# Mutating an antibody Fv against a DUF4789 domain-containing protein

The target was a DUF4789 domain-containing protein from Ditrysia.

Target sequence: MANKQNRQPVYIPSICPENELLYPGDQADDWICDCRPGHLYHPTTDKCWPAYREGPCGSGQYIVLPDNSSVPVCVRNPCLVEGFVVWNGKCEVLGNSCGEKFPISLLSIDAVTLKVACVRLDEVESRFSLNVQSTCLAGSKRNIKSKC

Starting Fv, with its heavy chain (HC) and light chain (LC) each numbered sequentially: VH: EVQLVESGPALVKPTQTLTLTCSFSGFSLSDSDFVVSWIRQPPGKALEWLALIDEVYEVLYITYSSSLKTRLTISKDTSKSQVVLTMTNMDPVDTATYYCARENPKLGGSGRAFALWGRGTLVTVSS VL: QPVLTQPPSASGTPGQRVTISCSGSSSNIRRTSVSWYQQVPGTAPKLLIYGNSNRPSGVPDRFSGSKSATSASLAISGLQSEDEADYYCAALIILHDPYWVFGGGTKLTVL

Co-folded model of the target and the binder:
């Protein structure tokens, strides 16, 4: 029987495709590739794409996870420019500083909600923890393929 | 079938606030395609874009004509299927036919246009 | 503010081809698409062309659009008397915040 709690995630370099990490599976020696935190599995392309980026979508669109859905969709970006998102009623660039000057926070994607948020830099790094995928998060490859 | 109907006063006195309503009928809008603008046309003159309200995936985005932004407010009332434009401090030069228009639902970065227009409502600003 | 410039008037006889231009600067038109609208006096505008050259359903194929880096053109072939109207180009300008600009309009007379 697999014991995911006793195995550590595989560190970089990963043997997984782009935008995926190697997570413990359900079996003792089982490892699975799934999307990085803040990324969504897109079944049509069989790839993981960062949320709120054009990715597999057409120009002026970005990929998001709708509420009450495990499958991402392409929707129109109100800002129309790749890498821009609406923040506080304005179009802002993902990765820009936001909030207080110290500690620095960046405009990024919340790893749990998969929504745009102002995230502290030290939490951004910790939010890429592999533990998020162990919860069968909506938008993950495991969830969409019904392998949870 | 989606239809747009503008409503509001035909006559407004200078300095008063104009409130216009754009009512939607025949369809509940998908959140991914809800972009409405107000556009006006003074008698015998060109079309002038005023404001838009855009809602996509629970994100609400509003922008205004830079020359008029201090006088304009656009909002929506989802329960009534309406978009409302408010314009403060009206002046005789603001006499125009006011239109609401919706962008085409199949939007890409290169394909946006005003696919559906209301009939317009004439607003005269006179003492 | 960006400006889209159209000739104030154009004319033609039935059966002819007429072209209406819409010129902008490289900063306001190059990176965006142009749409065209027909307005019969006393009525609301009607979409003719979107995405520079696409016709919506119900618009005759004698209406066509094209675009270069700094200008767009609406062409009307096989001109008919009912084509007498005002024609507007528009573009969605994308800088920090998207906003719309209309051209000044062209009055087309069918002789």
């Amino acid at each position: 029987m697999a014991n995911k709690q006793n195995r550590q995630p595989v560190y970089i370099p990963s043997i997984c495709p782009e935008n995926e990490l190697l997570y413990p599976g359900d079996q003792a020696d089982d490892w699975i590739c799934d999307c990085r935190p803040g990324h969504l599995y897109h079944p049509t392309t069989d790839k993981c794409w960062p949320a709120y980026r054009e990715g597999p979508c057409g120009s002026g669109q970005y990929i998001v996870l709708p509420d009450n859905s495990s499958v991402p969709v392409c929707v129109r970006n109100p800002c129309l420019v790749e890498g821009f998102v609406v923040w506080n009623g304005k179009c802002e660039v993902l990765g820009n500083s936001c909030g207080e000057k110290f500690p620095i926070s960046l405009l990024s994607i919340d790893a749990v909600t998969l929504k745009v948020a102002c995230v502290r830099l030290d939490e951004v790094e910790s939010r890429f923890s592999l533990n998020v995928q162990s919860t069968c998060l909506a938008g993950s490859k495991r969830n969409i393929k019904s392998k949870c | 079938e989606v239809q747009l109907v503008e409503s509001g006063p035909a006559l407004v006195k200078p300095t008063q606030t104009l409130t216009l309503t754009c009512s939607f009928s025949g369809f509940s809008l998908s959140d991914s395609d809800f972009v409405v603008s107000w556009i006006r046309q003074p008698p015998g003159k060109a079309l002038e874009w005023l404001a838009l309200i855009d809602e996509v995936y629970e994100v609400l985005y509003i922008t205004y004509s830079s020359s008029l932004k201090t006088r304009l407010t656009i909002s929506k009332d989802t329960s009534k299927s309406q978009v409302v434009l408010t314009m403060t401090n009206m002046d005789p030069v603001d006499t125009a036919t006011y239109y609401c228009a919706r962008e085409n639902p199949k939007l890409g970065g290169s394909g946006r246009a005003f696919a559906l227009w209301g009939r317009g409502t004439l607003v005269t600003v006179s003492s | 503010q960006p400006v889209l410039t159209q000739p104030p008037s154009a004319s033609g006889t039935p059966g002819q081809r007429v072209t209406i231009s819409c010129s902008g600067s490289s900063s306001n038109i190059r990176r965006t698409s142009v749409s065209w609208y027909q307005q019969v006096p006393g009525t609301a505008p009607k979409l003719l062309i979107y995405g520079n050259s696409n016709r919506p359903s119900g618009v005759p194929d004698r209406f066509s659009g094209s675009k270069s880096a700094t200008s767009a053109s609406l062409a009307i072939s096989g001109l008919q008397s009912e084509d007498e109207a005002d024609y507007y180009c528009a573009a969605l300008i994308i800088l920090h915040d998207p906003y719309w600009v209309f051209g000044g309009g062209t009055k087309l007379t069918v002789l």

All structures and binding outcomes described here were predicted by computation rather than measured.

## HC S110L

HC S110, in CDR-H3, had no lasting contact with the target. Changing it to leucine was predicted to make the Fv bind better, and this candidate became the incumbent, the design on which further mutations were made. Leucine formed no lasting contact either, so the contacts did not explain the gain.

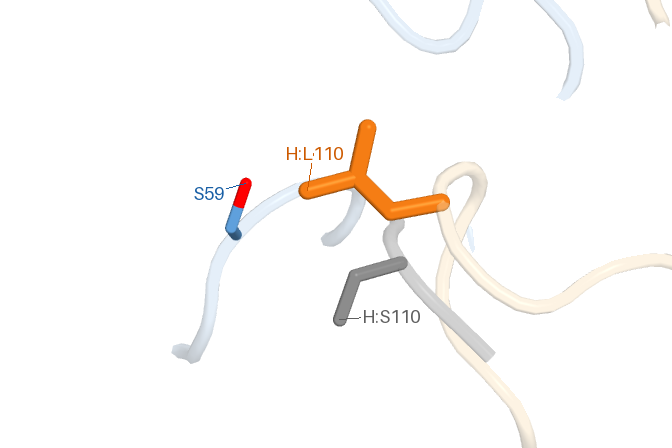
HC S110L near target S59, with the old side chain gray, the new one orange and the target's residues blue. Throughout, dashed lines are the polar contacts of just the one model drawn; the text goes by what most predictions agree on, which may be fewer bonds.

## LC H96G

LC H96, in CDR-L3, grazed target C91. Glycine left predicted binding about the same, and the incumbent stayed. The faint contact disappeared, suggesting that it had contributed little in this design.

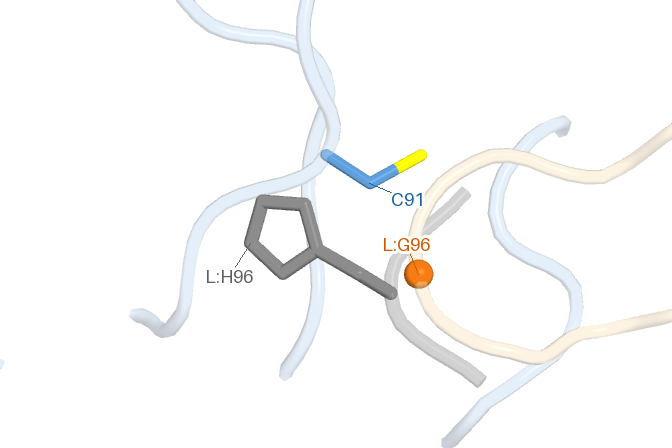
LC H96G with target C91.

## HC V56M

HC V56, in CDR-H2, rested against target V75, R76 and P78. Methionine gave a far worse predicted binder and was discarded. The Fv could no longer be placed reliably on the target, perhaps because the longer side chain overfilled a space suited to compact valine.

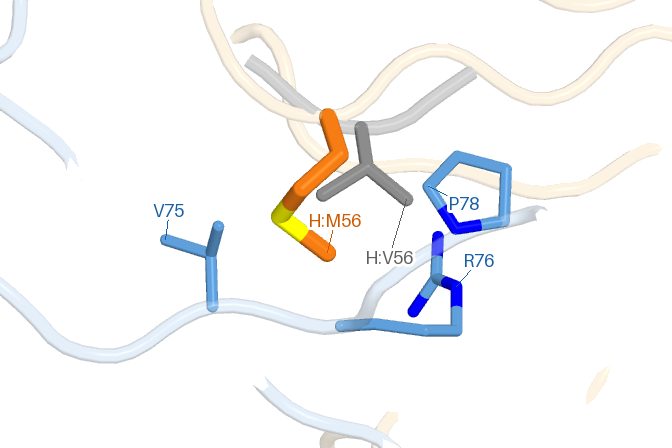
HC V56M with target V75, R76 and P78.

## LC L92W

LC L92, in CDR-L3, lay against target L80. With tryptophan there, modelled binding fell far below that of the incumbent, which was kept. No dependable complex emerged. The rigid indole was probably too bulky to reproduce the fit between two leucines.

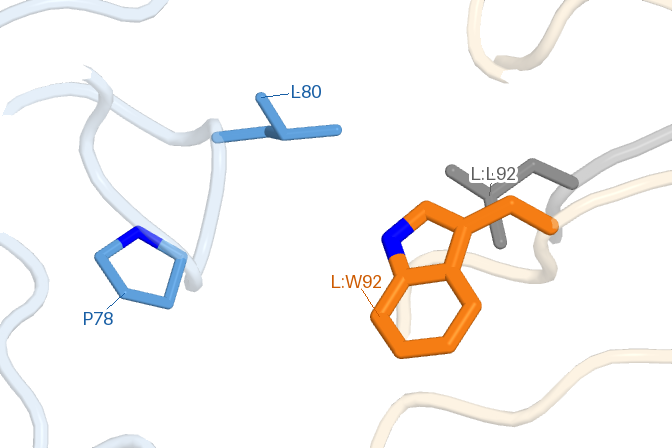
LC L92W with target P78 and L80.

## HC D54E

HC D54, in CDR-H2, formed a salt bridge with target R76. Glutamate was evaluated in its place, and the prediction was unfavorable, so aspartate stayed. The candidate's binding geometry was uncertain. Since the charge was conserved, the extra methylene may have carried the carboxylate out of position.

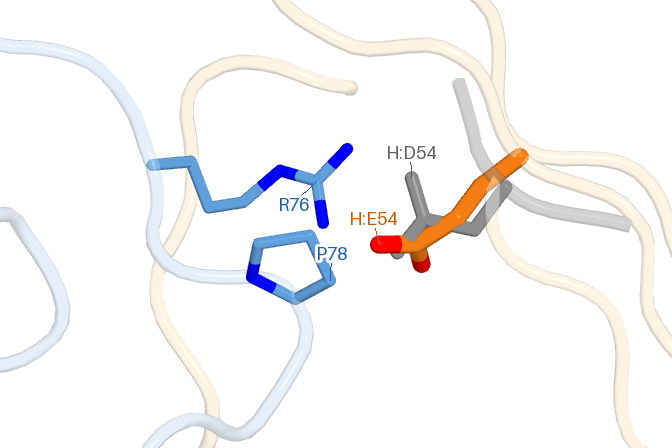
HC D54E laid onto the earlier design's pose, with target R76 and P78.

## LC D97A

LC D97, in CDR-L3, made a hydrogen bond to the backbone of target C91. Alanine was predicted to make the Fv bind far worse and was rejected. No well-defined arrangement remained. A methyl group cannot accept a hydrogen bond, so the loop may have lost an anchor.

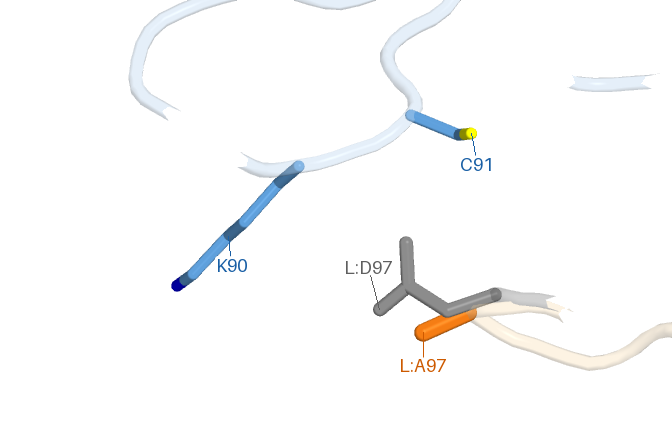
LC D97A with target K90 and C91.

## LC I94W

LC I94, in CDR-L3, also leaned on target L80. Tryptophan weakened predicted binding and was not retained. Its contacts could not be assigned with confidence but, as at LC 92, a large aromatic ring seemed a poor substitute for an aliphatic side chain.

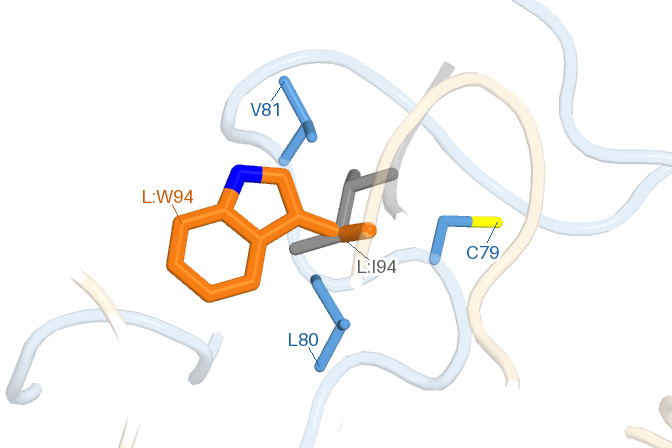
LC I94W with target C79, L80 and V81.

## HC L107T

HC L107, in CDR-H3, did not consistently touch the target. Threonine gave a worse predicted binder, and leucine was kept. The complex became poorly defined, although there was no direct contact to lose. The polar, β-branched residue might have altered the loop's shape.

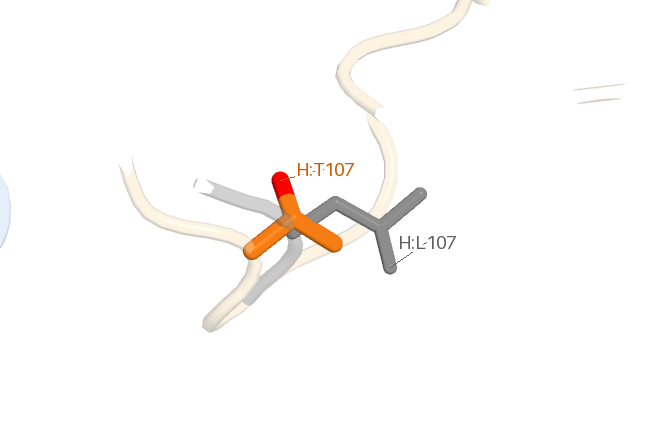
HC L107T, with no target residue close enough to be drawn.

## HC Y57L

HC Y57, in CDR-H2, sat against target V75. After its mutation to leucine, modelled binding moved upward, and the candidate became the incumbent, now carrying HC S110L and Y57L. Leucine preserved the contact with target V75. This nonpolar surface apparently needed neither ring nor hydroxyl and may have accommodated the smaller hydrocarbon more easily.

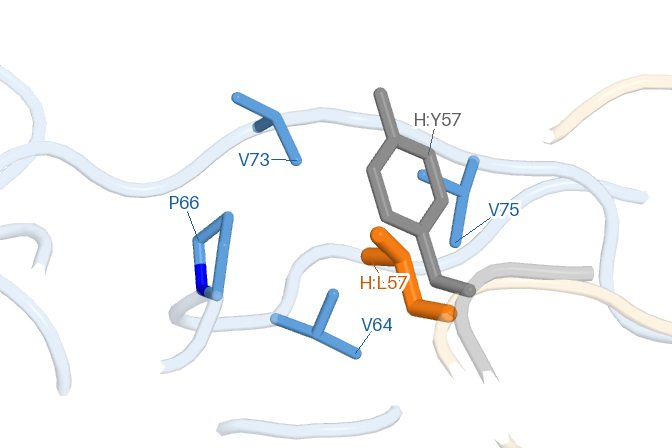
HC Y57L with target V64, P66, V73 and V75.

## HC V56Y

In the new incumbent, HC V56 of CDR-H2 contacted target V75 and R76. Tyrosine was assessed there, and the prediction was strongly unfavorable, so valine remained. As with methionine, no reliable placement was found. Two chemically different enlargements had now failed, pointing to limited room.

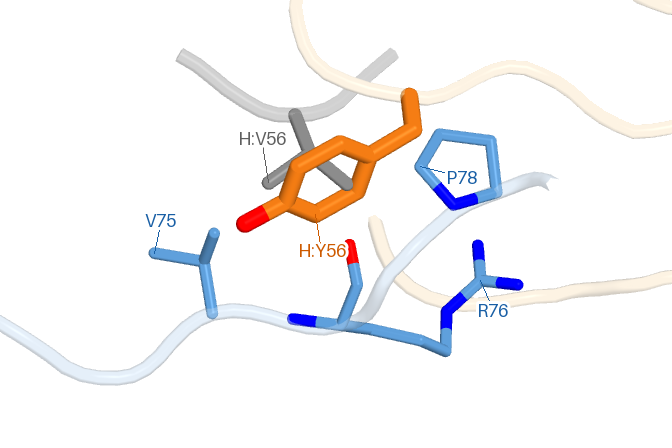
HC V56Y with target V75, R76 and P78.

## HC F114L

HC F114, in CDR-H3, had no persistent target contact. Leucine was predicted to make the Fv bind worse and was dropped. It had no such contact either, leaving the loss unexplained, though the ring may have supported the base of the loop.

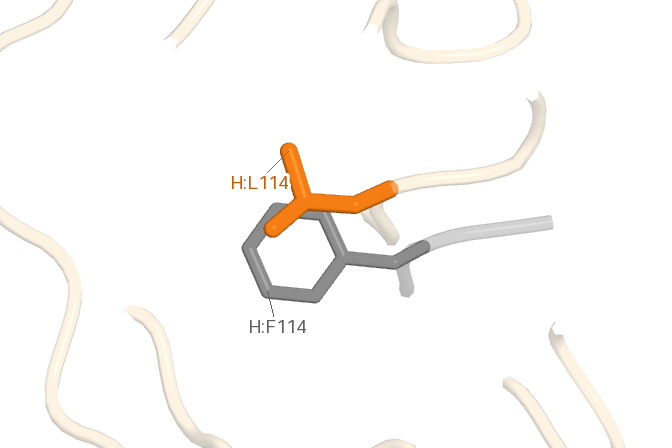
HC F114L, with no target residue near enough to show.

## HC F34I and HC L57T

HC F34, in CDR-H1, brushed target R76, while HC L57, in CDR-H2, met target V75. Introducing isoleucine and threonine, respectively, weakened computed binding, and neither was kept. HC I34 still brushed target R76, and HC T57 touched both V64 and V75 of the target. A hydroxyl on that nonpolar patch could have been costly, but the two mutations were not tested separately.

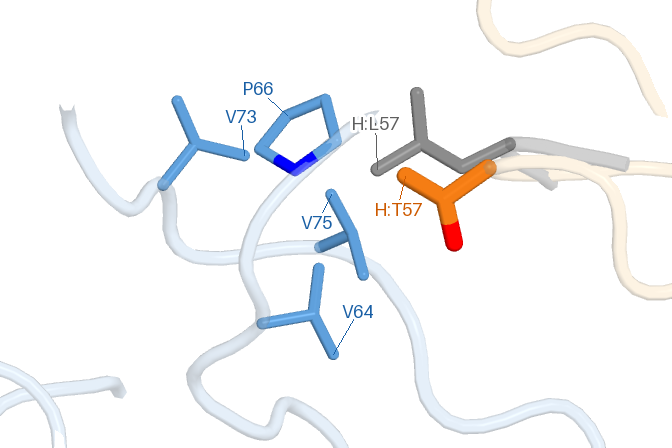
HC L57T with target V64, P66, V73 and V75.

## HC Y61E

HC Y61, in CDR-H2, spanned target P78, V86 and C91. Glutamate yielded a far worse predicted binder, and the incumbent stood. The candidate had no trustworthy docking geometry. A broad aromatic face had been exchanged for a charge, which would probably be costly to bury against these nonpolar residues.

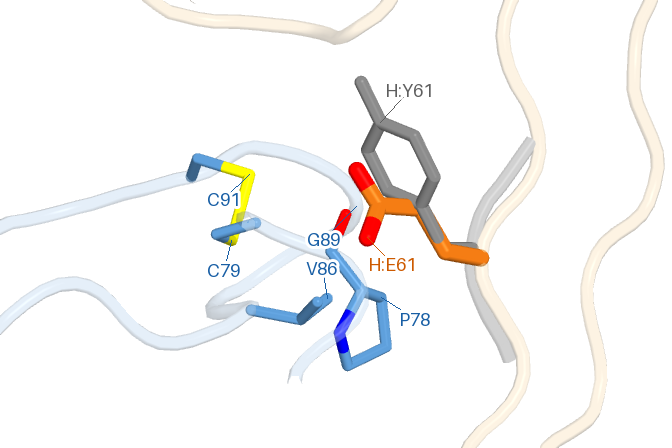
HC Y61E laid onto the earlier design's pose, with target P78, C79, V86, G89 and C91.

## HC R112Y

HC R112, in CDR-H3, made only glancing contact with target L80. Per the model, binding after mutation to tyrosine moved sharply downward, so arginine was retained. The Fv's position became uncertain. So small a contact did not account for so large a loss, which may have involved the conformation of the loop.

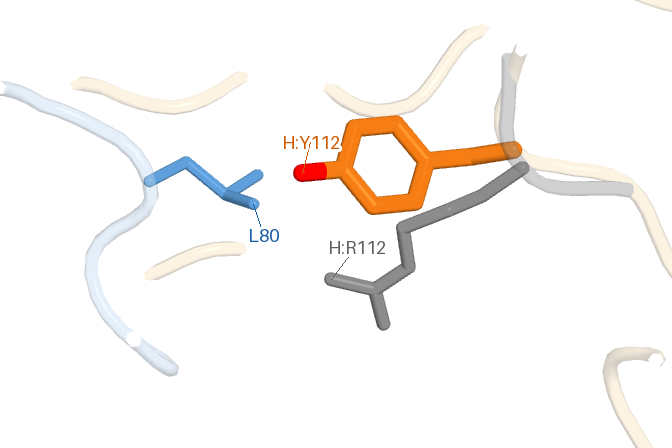
HC R112Y laid onto the earlier design's pose, with target L80.

## HC F34D

HC F34, the CDR-H1 residue skimming target R76, was changed to aspartate. The predicted effect on binding was roughly neutral, and the incumbent was unchanged. Aspartate likewise only skimmed target R76, while neighboring HC D33 gained a backbone hydrogen bond to that residue. The ring appeared dispensable, or its loss was offset by the new bond.

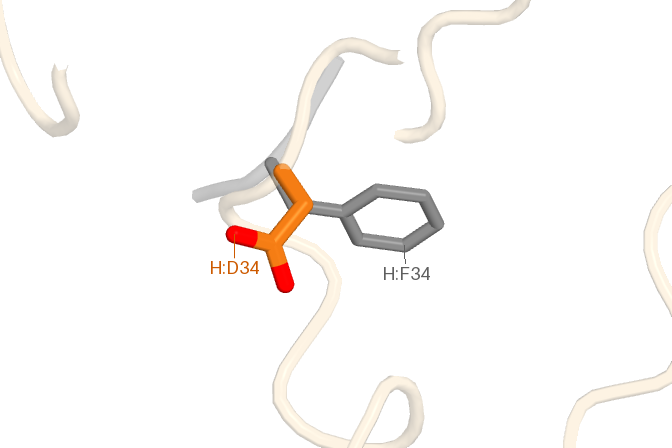
HC F34D, with no target residue within drawing distance.

## HC E55Q and LC L95G

HC E55, in CDR-H2, lightly touched target R76, and LC L95, in CDR-L3, had no stable target contact. Glutamine at the first position and glycine at the second were together predicted to make the Fv bind far better. Both were carried into a new incumbent.

HC Q55 made a backbone hydrogen bond to target R76, and LC G95 just reached target V81. Elsewhere, HC V35 and HC R112 closed against target R76, and HC E58 gained a salt bridge with target K115. Lost in exchange were the salt bridge from HC D33 to target R76, the contact of LC I94 with target L80, and the hydrogen bond from LC D97 to target C91.

These scattered changes suggested that the interface had reseated. Removing a charge from an acidic CDR-H2 or making CDR-L3 more flexible could have allowed this, but neither mutation could be credited alone.

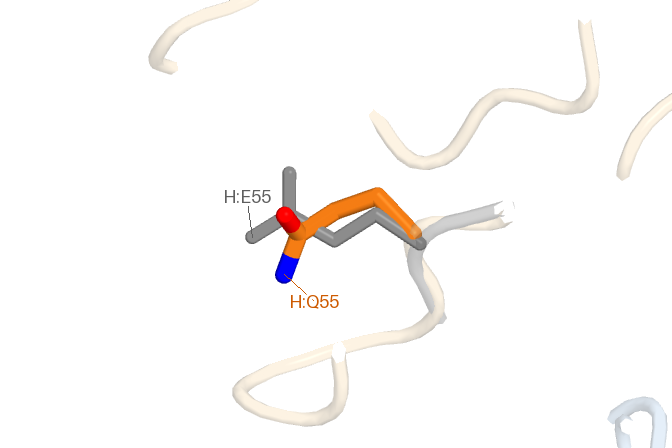
HC E55Q, with no target residue close enough to appear.

## HC E58Q and HC Y61G

In CDR-H2, HC E58 hydrogen-bonded to target Y52 and lay against target K115 in a salt bridge, although it was also near the like charge of target D67. HC Y61 covered target P78, V86 and C91. Mutating them to glutamine and glycine, respectively, greatly weakened predicted binding, and the incumbent was kept. No convincing complex was obtained. Any relief of charge repulsion was probably outweighed by loss of the salt bridge, the ring or both.

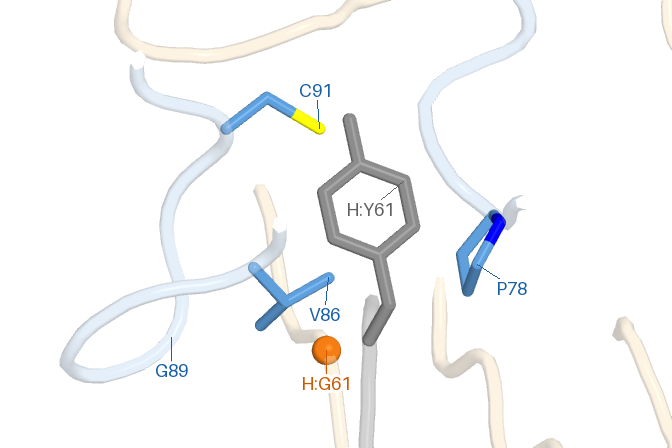
HC Y61G with target P78, V86, G89 and C91.

## The design with HC E55Q, Y57L and S110L and LC L95G

The best design carried these four mutations. It was predicted to bind far better than the starting Fv, and its interface was modelled with moderate confidence.

Final sequence: VH: EVQLVESGPALVKPTQTLTLTCSFSGFSLSDSDFVVSWIRQPPGKALEWLALIDQVLEVLYITYSSSLKTRLTISKDTSKSQVVLTMTNMDPVDTATYYCARENPKLGGLGRAFALWGRGTLVTVSS VL: QPVLTQPPSASGTPGQRVTISCSGSSSNIRRTSVSWYQQVPGTAPKLLIYGNSNRPSGVPDRFSGSKSATSASLAISGLQSEDEADYYCAALIIGHDPYWVFGGGTKLTVL

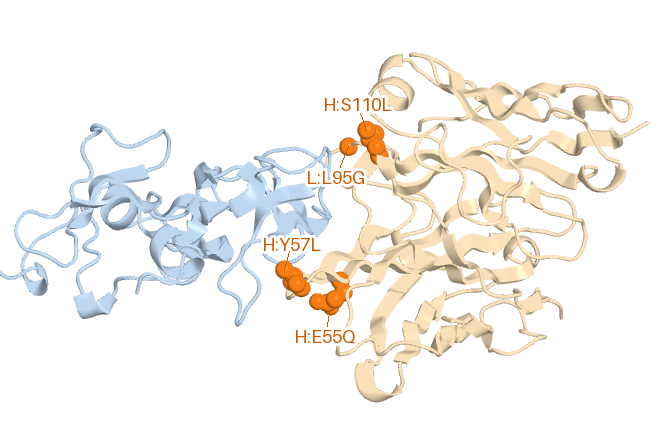
The whole final complex, with the target pale blue, the binder pale orange and the side chains that differ from the start as orange spheres.

## What the predictions favored against this target

The predictions favored a closely fitted CDR-H2, with a short acid at HC 54 to pair with target R76, compact valine at HC 56 against target V75 and P78, and an aromatic ring at HC 61 over target P78, V86 and C91. Leucine was preferred to tyrosine at HC 57, where it finally rested on target P66. HC V59 met target V86 and HC E58 engaged target Y52 and K115, though neither was varied alone. Target R76 was a focus of recognition, also receiving backbone hydrogen bonds from HC Q55 and P105 and packing from HC V35 and R112.

In CDR-L3, leucine was favored at LC 92, where it joined LC P98 against target L80. The hydrogen bond to the backbone of target C91 came earlier from LC D97 and finally from LC H96, so the tolerance for glycine at LC 96 may not have persisted. HC Q55 and LC G95 were supported only as a pair.

The predictions argued against enlarging HC 56, lengthening the acid at HC 54, replacing the ring at HC 61, placing tryptophan at LC 92 or 94, or trimming LC D97 to alanine. They also favored leucine at HC 107 and 110, arginine at HC 112 and phenylalanine at HC 114, CDR-H3 positions that affected modelled binding despite having little or no target contact when tested.